Researcher: The target is a DUF3224 domain-containing protein from Pseudomonadota, possibly a single domain of it. Its sequence is: MKATASGRFDVKLAPEPLSEAAAASGLGRLSLDKRFHGDLDAVSQGEMLSFRSAEPGSAGYVAMERVQGSLHGRKGGFVLQHSATMTRGEAEQAIMVTPDSGTGELSGISGRLRITITAGEHFYDFDYTLP

The starting design is a 90-residue minibinder: MSYVEKAKEAYLKVINNPNATLKEVKKAFAFVAGVDGYLGGYFLYEMGSISAKDLSKEEKKKAIKEQAKIGKYFKKLKDEILERIKKLSQ

Predicted complex (target, then binder):
Amino acid sequence: MKATASGRFDVKLAPEPLSEAAAASGLGRLSLDKRFHGDLDAVSQGEMLSFRSAEPGSAGYVAMERVQGSLHGRKGGFVLQHSATMTRGEAEQAIMVTPDSGTGELSGISGRLRITITAGEHFYDFDYTLP
Amino acid sequence: MSYVEKAKEAYLKVINNPNATLKEVKKAFAFVAGVDGYLGGYFLYEMGSISAKDLSKEEKKKAIKEQAKIGKYFKKLKDEILERIKKLSQ
């Protein structure tokens, strides 16, 4: 059973201190807090780690966020994990459901999410599968 | 106040204070590095998504150059704070 969910989201990314062990690493840490609207009607909280390379246009981040709400009317939650890079201006991203993180009516969910930004508005397209 | 201005303020507070403690200087480094990471991550988030579709090739190059200037600025701040941490840790 496959479906696509679409909508917009509000996001707040805020800088946070690194652990003491990582303070000298040069990494950045951000909290993330989202409100999803549309086919996914949910909120999420998570963390991002990032790094800006010395080479212009090169950077990376990883993130994880716990989503809780309704997806096409099904109540539950799941975790999304992000891996994204920019290599001298060329961007790639992968956002997917963490295996077996689905709960409630979303148990067994898998999928991939794409984020797009147009005119300062954040949009998602979520291609998912339920058993 | 912008996060760039907040980072500059945190940097100046410790660099201009010869009596700043190691704990204070480490906290300033963590904040400055966090803002740099935030801005880099935010830029990657914005440029790694479809918002790049709204920009011409020239506009993307300009945005990348502007981000490189910001990166060099933060590298300088971080390096100076790190040198201070090194001295205070001896």
């Amino acid at each position: 059973m496959k479906a696509t969910a679409s909508g917009r989201f509000d996001v707040k990314l805020a800088p946070e201190p690194l652990s003491e062990a990582a303070a000298a690493s040069g990494l950045g840490r951000l909290s993330l807090d989202k409100r999803f609207h549309g086919d996914l009607d949910a909120v999420s909280q998570g963390e991002m780690l990032s790094f800006r390379s010395a080479e212009p246009g090169s950077a990376g981040y990883v993130a994880m966020e716990r989503v809780q709400g309704s997806l096409h009317g099904r109540k539950g939650g799941f975790v999304l994990q992000h891996s994204a890079t920019m290599t001298r201006g060329e961007a790639e991203q992968a956002i997917m459901v963490t295996p077996d993180s689905g709960t409630g009516e979303l148990s067994g969910i898998s999928g991939r999410l794409r984020i797009t930004i147009t005119a300062g508005e954040h949009f998602y397209d979520f291609d998912y599968t339920l058993p | 106040m912008s996060y760039v201005e907040k980072a500059k303020e945190a940097y100046l507070k410790v660099i201009n204070n010869p009596n700043a403690t190691l704990k204070e200087v480490k906290k300033a480094f963590a904040f400055v590095a966090g803002v740099d990471g935030y801005l880099g991550g935010y830029f990657l988030y914005e440029m790694g998504s479809i918002s790049a579709k709204d920009l011409s090739k020239e506009e993307k190059k300009k945005a990348i150059k502007e981000q490189a200037k910001i990166g060099k600025y933060f590298k300088k701040l971080k390096d100076e704070i790190l040198e201070r941490i090194k001295k205070l840790s001896q």

Where does it sit?

Modeller: Mostly against strands, where the target presents L13, L30, M48, Y61, M86 and I117, with loops around the edges. The binder's second helix makes most of the contacts. All structures and binding changes here are computed predictions, not laboratory measurements.

Researcher: In that helix, the backbone of G48 hydrogen-bonds to target Q93. In the following loop, D54 rests on target T118 and hydrogen-bonds to the backbone of A119. Can you tell me whether G48A+D54S improves or worsens binding?

Modeller: Neither; it looks neutral in the prediction. A48 lies against target Q93, while S54 has no consistent contact. Binder S51 gains a hydrogen bond to target I117 and binder E46 loses one to target H122, so the changes may offset each other.

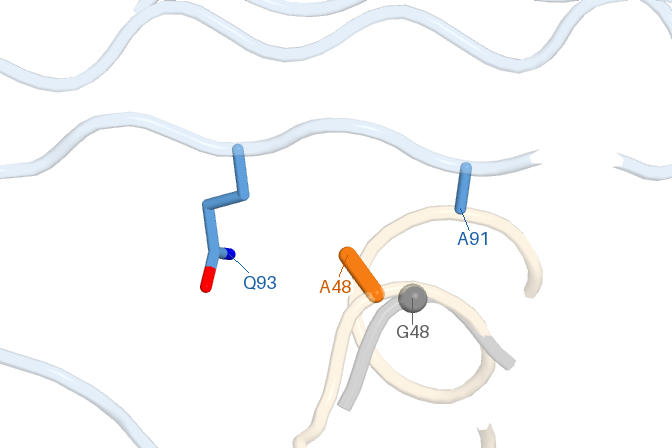
G48A beside target A91 and Q93, with the old side chain gray, the new one orange and target residues blue. Only one of the repeated predictions is pictured each time, with dashes for its possible hydrogen bonds; the description keeps to bonds found in a majority of the models.

Researcher: The backbone of binder G37 hydrogen-bonds to target S50. Is the G37N variant a stronger binder?

Modeller: No, it is predicted to be weaker, and it cannot be placed reliably on the target. The helix may sit too close here to accommodate asparagine.

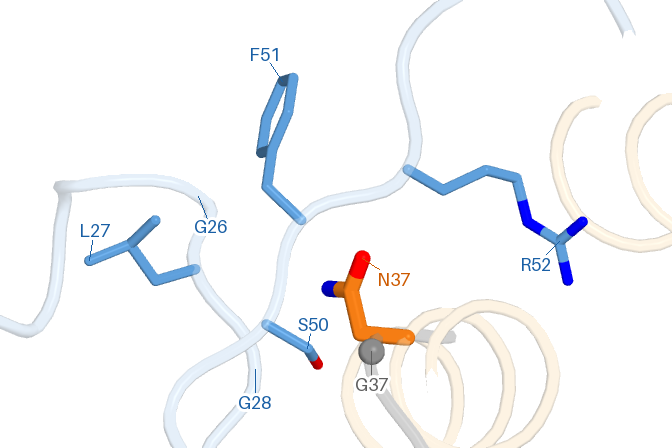
G37N among target G28, S50 and R52.

Researcher: Y3, in the binder's first helix, contacts target P15, and L82, in its third, grazes target A24. Would one anticipate Y3M+L82M to bind less well than the best design so far?

Modeller: No, comparable binding is anticipated. M3 loses steady contact, M82 stays marginal, and binder E46, M47 and S49 shed some packing. Neither original side chain seems essential.

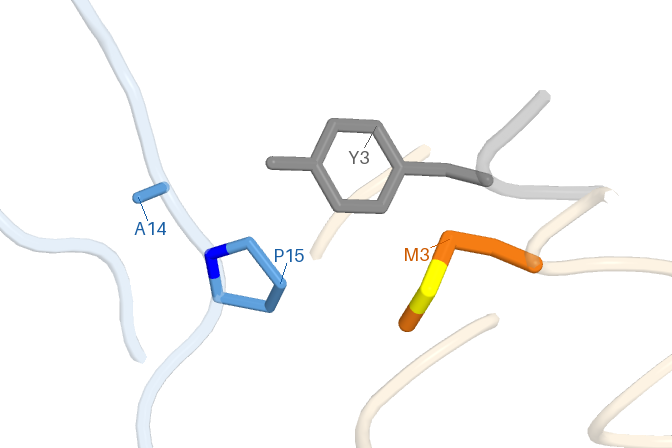
Y3M near target A14 and P15.

Researcher: Binder Y42, in the second helix, lies against target L13. Estimate whether Y42K improves, impairs or maintains binding.

Modeller: It likely maintains predicted binding. K42 still meets target L13, although binder E46 loses its hydrogen bond to target H122. Lysine's hydrocarbon stem probably substitutes for the ring.

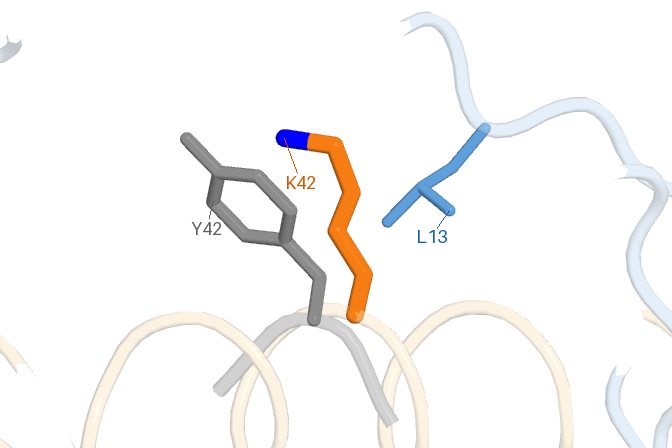
Y42K beside target L13.

Researcher: Binder D36 forms a salt bridge with target R52, and binder I50, in the loop, brushes target I117. Does D36Q+I50Q improve binding?

Modeller: No, it makes predicted binding worse, leaving no dependable pose. Losing either the charge pair or the hydrophobic loop residue could be responsible; this design cannot separate them.

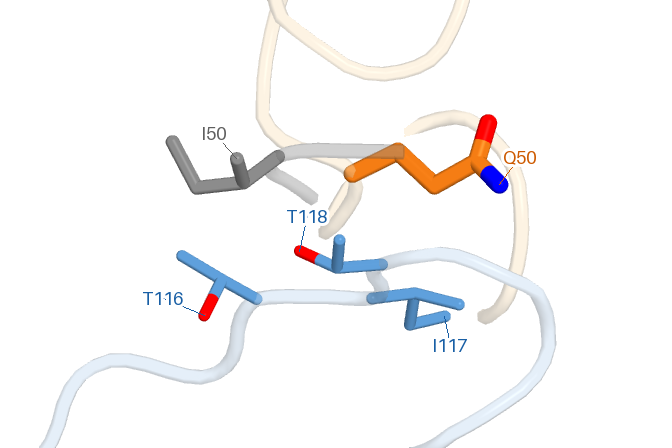
I50Q near target T116, I117 and T118.

Researcher: Binder D54 contacts target T118 and A119. Does D54H hurt binding?

Modeller: No, modelled binding is essentially unchanged. Histidine only skims target I117 and T118, and binder E46 comes off I117. The aspartate's hydrogen bond appears dispensable.

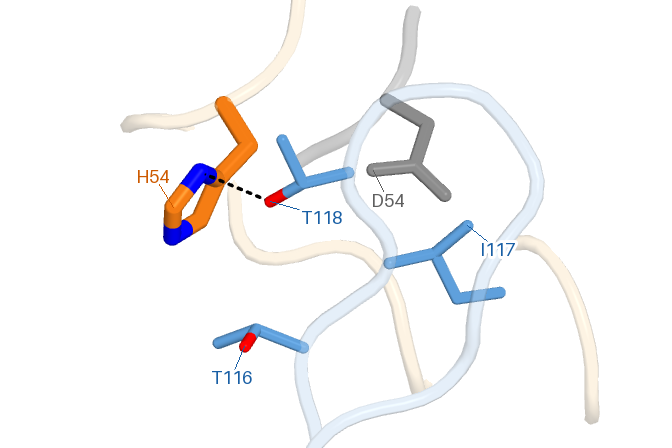
D54H near target T116, I117 and T118, with the old binder overlaid on the new pose.

Researcher: In the second helix, Y45 nestles against target F9, Y61, I115 and H122. Its neighbor E46 touches target I117 and hydrogen-bonds to H122. Does Y45F+E46T improve or worsen binding?

Modeller: Neither; the prediction is neutral. F45 keeps those partners and adds target V11, L13, K34 and M48, while T46 hardly reaches the target. Binder K53 also meets target T116. Broader aromatic packing may compensate for the lost glutamate contacts.

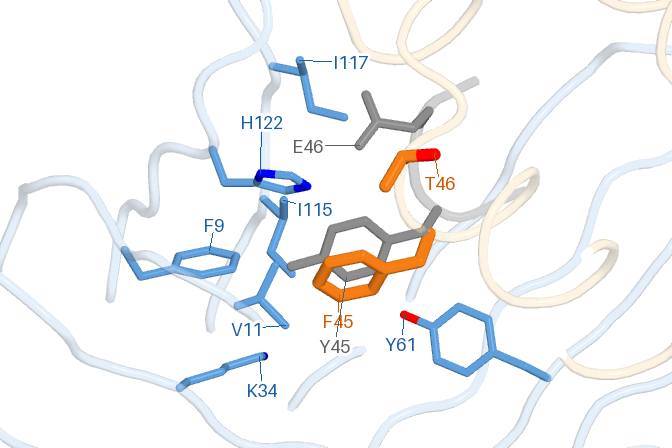
Y45F+E46T among target F9, Y61, I115, I117 and H122.

Researcher: Binder I70, in the third helix, lightly touches target R52. Is I70D a stronger binder?

Modeller: No, it is predicted to bind about as well. Aspartate could pair with arginine, but D70 remains at the fringe, and binder Q67 loses its hydrogen bond to target R52. A nearby opposite charge is apparently not enough.

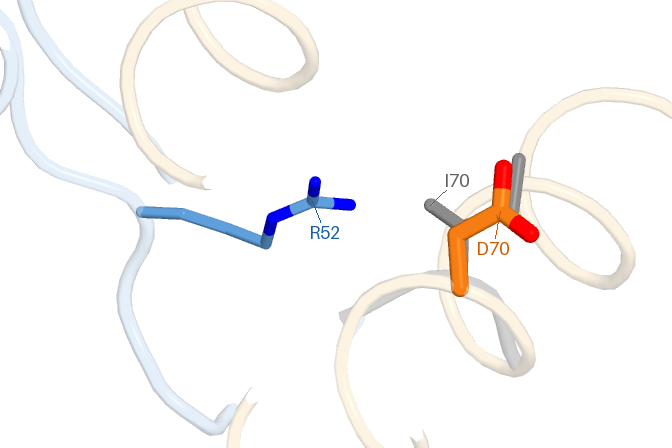
I70D near target R52.

Researcher: Returning to binder D54, against target T118 and A119, would one anticipate weaker binding from D54S alone?

Modeller: No, comparable binding is anticipated. Serine makes no lasting contact, which, like the histidine result, suggests this position contributes little.

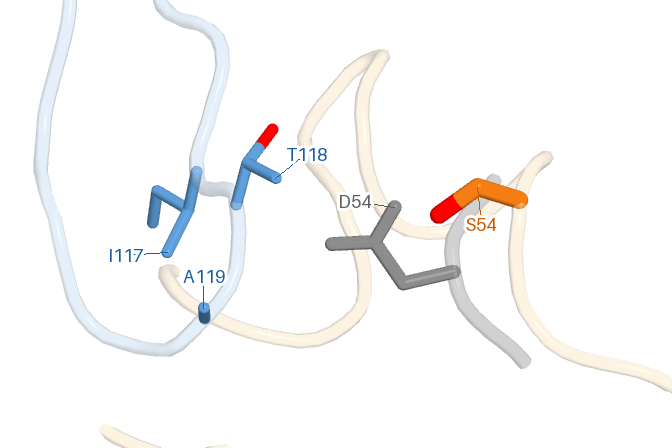
D54S near target I117, T118 and A119.

Researcher: Binder I50 only grazes target I117. Estimate whether I50L improves, impairs or maintains binding.

Modeller: It is expected to maintain it. L50 has no steady target contact, so that light touch seems unnecessary, at least with a similar hydrophobic residue in place.

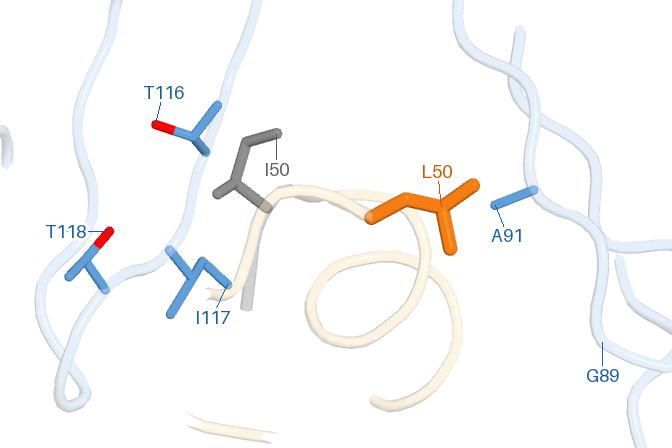
I50L with target G89, A91 and I117.

Researcher: Early in the second helix, F29 rests on target A23 and A24, and binder A33 brushes target L27 and G28. Does F29Y+A33S improve binding?

Modeller: No, it is roughly neutral in the prediction. Y29 retains target A24, and S33 just reaches target L27. The added hydroxyls seem to find no useful partner.

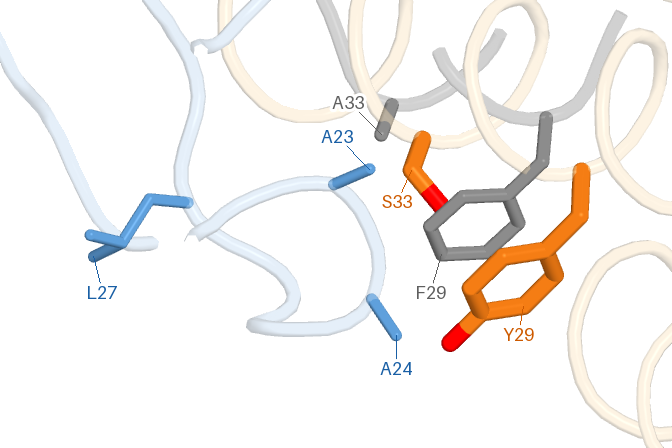
F29Y+A33S beside target A23, A24 and L27.

Researcher: The start is still the best design so far, with the backbone of G48 bonded to target Q93. Does G48V hurt binding?

Modeller: No, it helps predicted binding greatly and is carried forward. Valine settles against target A84 and A91. Binder S49 now hydrogen-bonds to target Q93, and binder K60 to the backbone of target G89, though some packing elsewhere is lost. The branched side chain probably fills a hydrophobic hollow that alanine, tried alongside D54S, is too small to fill.

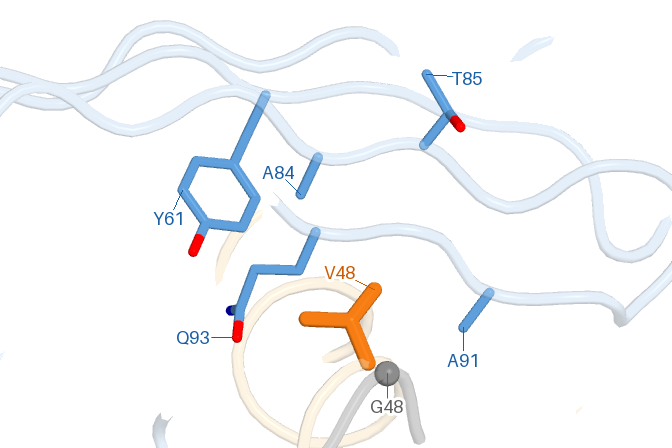
G48V among target Y61, A84, A91 and Q93.

Researcher: With V48 in place, binder I50 still scarcely touches target I117. Can you tell me whether I50S improves or worsens binding?

Modeller: It worsens predicted binding sharply. S50 still grazes target I117, but binder K60 loses its hold on target G89. Direct contacts at position 50 do not explain this. Since leucine is tolerated and the design containing glutamine fares worse, hydrophobic bulk may support the loop's shape.

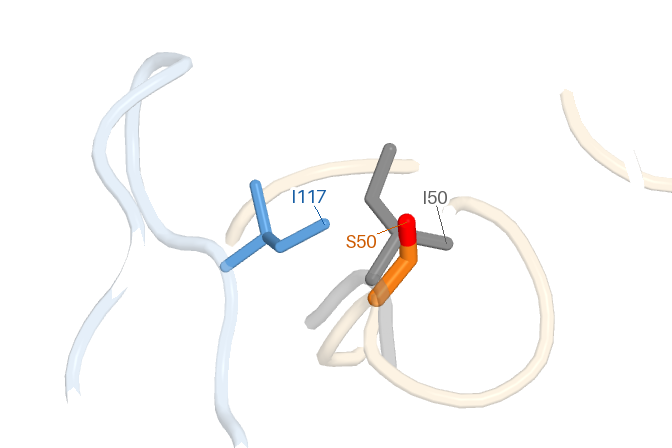
I50S beside target I117.

Researcher: In the second helix, G34 just reaches target P15, and binder Y42 leans on target L13. Is G34M+Y42K a stronger binder?

Modeller: Yes, it is predicted to be stronger, and both mutations join V48 in the best design so far. M34 stretches across target P15, E16 and P17, while K42 keeps target L13. Y42K alone is neutral on the starting design, so methionine's added packing is the likelier cause.

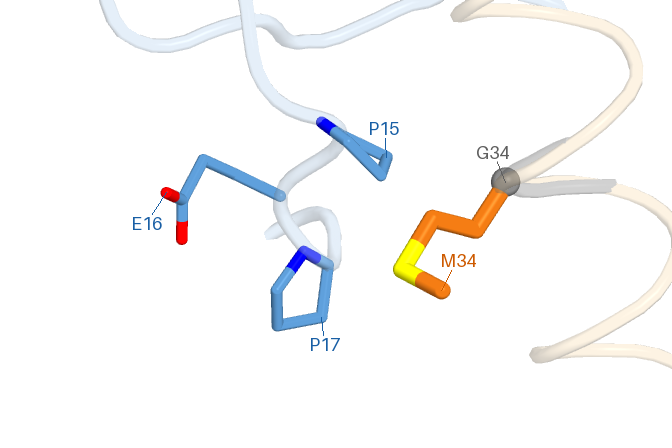
G34M alongside target P15, E16 and P17.

Researcher: Binder S49 ends that helix, hydrogen-bonding to target Q93, touching I115 and I117, and pairing backbones with I117. Would one anticipate S49L to bind less well?

Modeller: Yes, weaker binding is anticipated. Leucine preserves the packing and backbone pairing but loses the bond to target Q93, and binder Y45 loses its bond to target K34. A small polar side chain seems to suit this spot better.

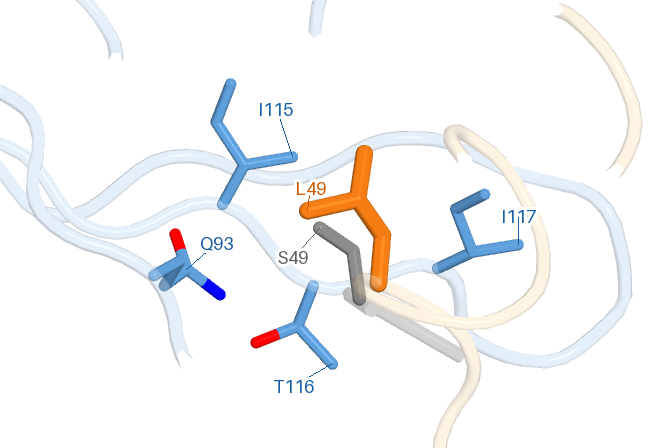
S49L among target Q93, I115 and I117.

Researcher: Binder Y38 covers target L13, A14, P15 and L30, and binder S51, in the loop, pairs backbones with target I117. Estimate the effect of Y38N+S51L.

Modeller: It likely impairs binding severely, by the prediction, and no reliable pose emerges. Putting a small amide in place of a ring on a hydrophobic patch is plausibly costly, but S51L could also disturb the loop.

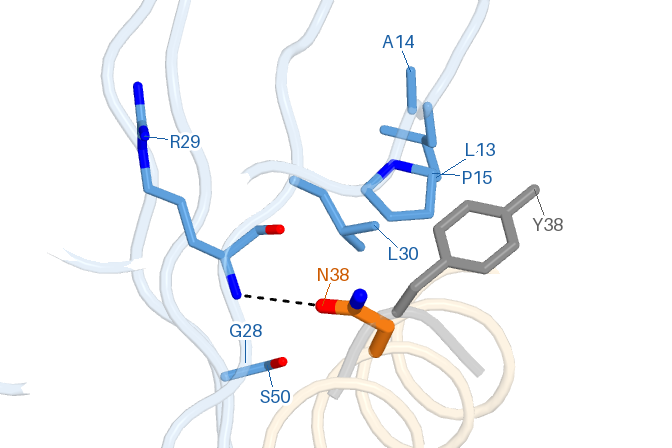
Y38N among target L13, A14, P15 and L30.

Researcher: Within the second helix, G41 lightly contacts target L30, M48 and S50, and binder L44 sits on target A59, G60 and Y61. Does G41I+L44I improve binding?

Modeller: No, it makes predicted binding much worse. I44 keeps the same partners, while I41 presses against target G28 to L30 and M48 to S50. Binder K42 and Y45 lose target L13, and Y45 also loses its bond to target K34. Added bulk may displace the helix, though either mutation could contribute.

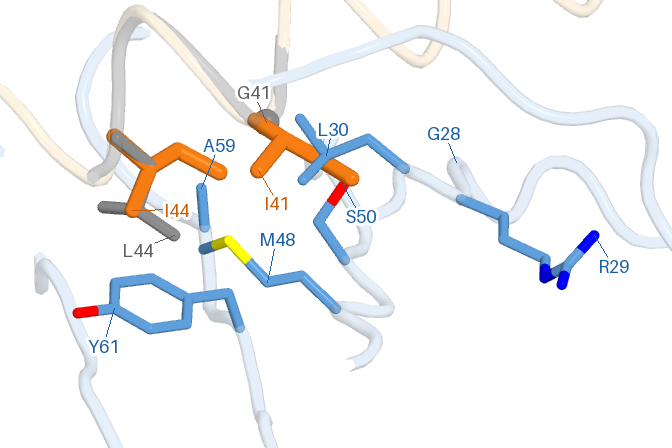
G41I+L44I against target L30, M48, S50, A59 and Y61.

Researcher: Does G41N alone, at that glycine facing target L30, M48 and S50, hurt binding?

Modeller: Yes, it hurts modelled binding badly. N41 contacts target L30 and even hydrogen-bonds to S50, but binder D36 and Q67 lose hydrogen bonds to target R52, and binder Y45 loses its bond to target K34. Both replacements suggest that glycine lets the helix lie close to the strands.

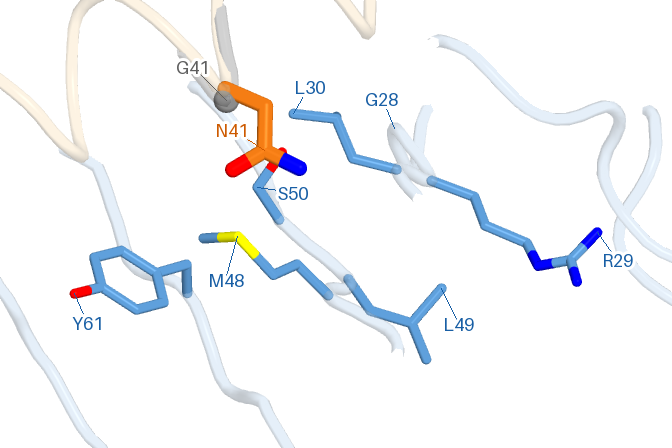
G41N among target L30, M48 and S50.

Researcher: Binder S49 bonds to target Q93 and I117, while I64, in the binder's third helix, touches target P56, G57 and M86. Does S49I+I64V improve or worsen binding?

Modeller: It worsens predicted binding greatly. I49 keeps the backbone pairing but loses target Q93, and V64 no longer reaches target M86. Binder K60 and Q67 also lose hydrogen bonds, despite new ones from the loop. This fits a preference for serine at position 49, but I64V may share the blame.

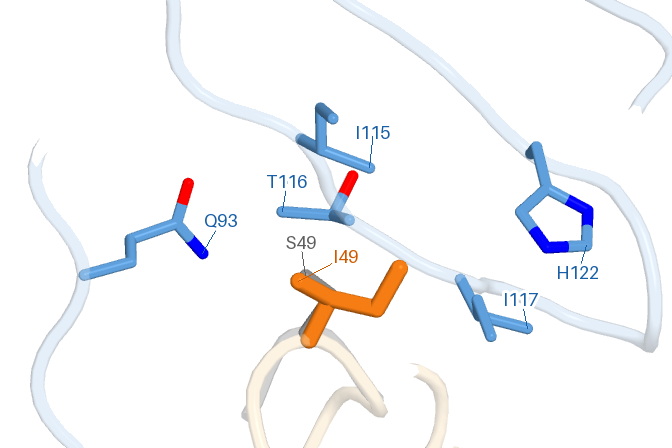
S49I among target Q93, I115, T116 and I117.

Researcher: Which design is best overall?

Modeller: G34M+Y42K+G48V, which has a confidently modelled interface and is predicted to bind far better than the start. Its sequence is: MSYVEKAKEAYLKVINNPNATLKEVKKAFAFVAMVDGYLGGKFLYEMVSISAKDLSKEEKKKAIKEQAKIGKYFKKLKDEILERIKKLSQ

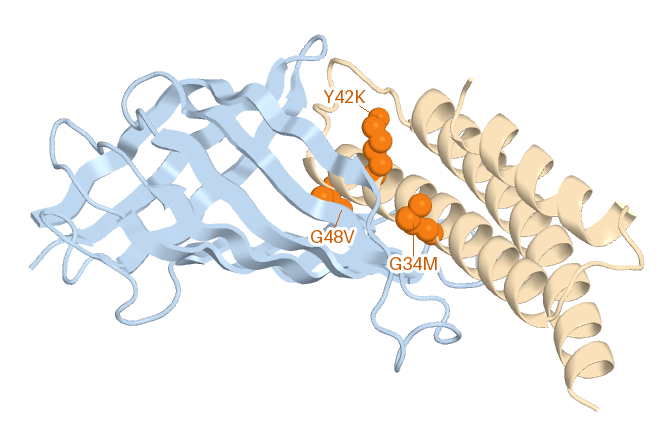
The final complex, target pale blue and binder pale orange, with the G34M, Y42K and G48V side chains as orange spheres.

Researcher: What does this target want from a binder?

Modeller: The predictions favor a helix lying close against the strands, with hydrophobic side chains where there is room. Valine at binder position 48, against target A84 and A91, gives the clearest benefit, and methionine at 34 probably helps along target P15 to P17. Binder Y38, L44 and an aromatic at 45 cover the surface around target L13, L30 and Y61. Among polar contacts, the favored design pairs binder S49 with target Q93, and binder D36 with target R52.

The predictions also favor keeping glycine at binder positions 37 and 41 and a hydrophobic residue at 50, while positions 42, 54 and 70 tolerate the replacements tried. They argue against large hydrophobic residues at 49, polar ones at 50, and bulk at 41, where new local contacts appear to come at the expense of the wider interface.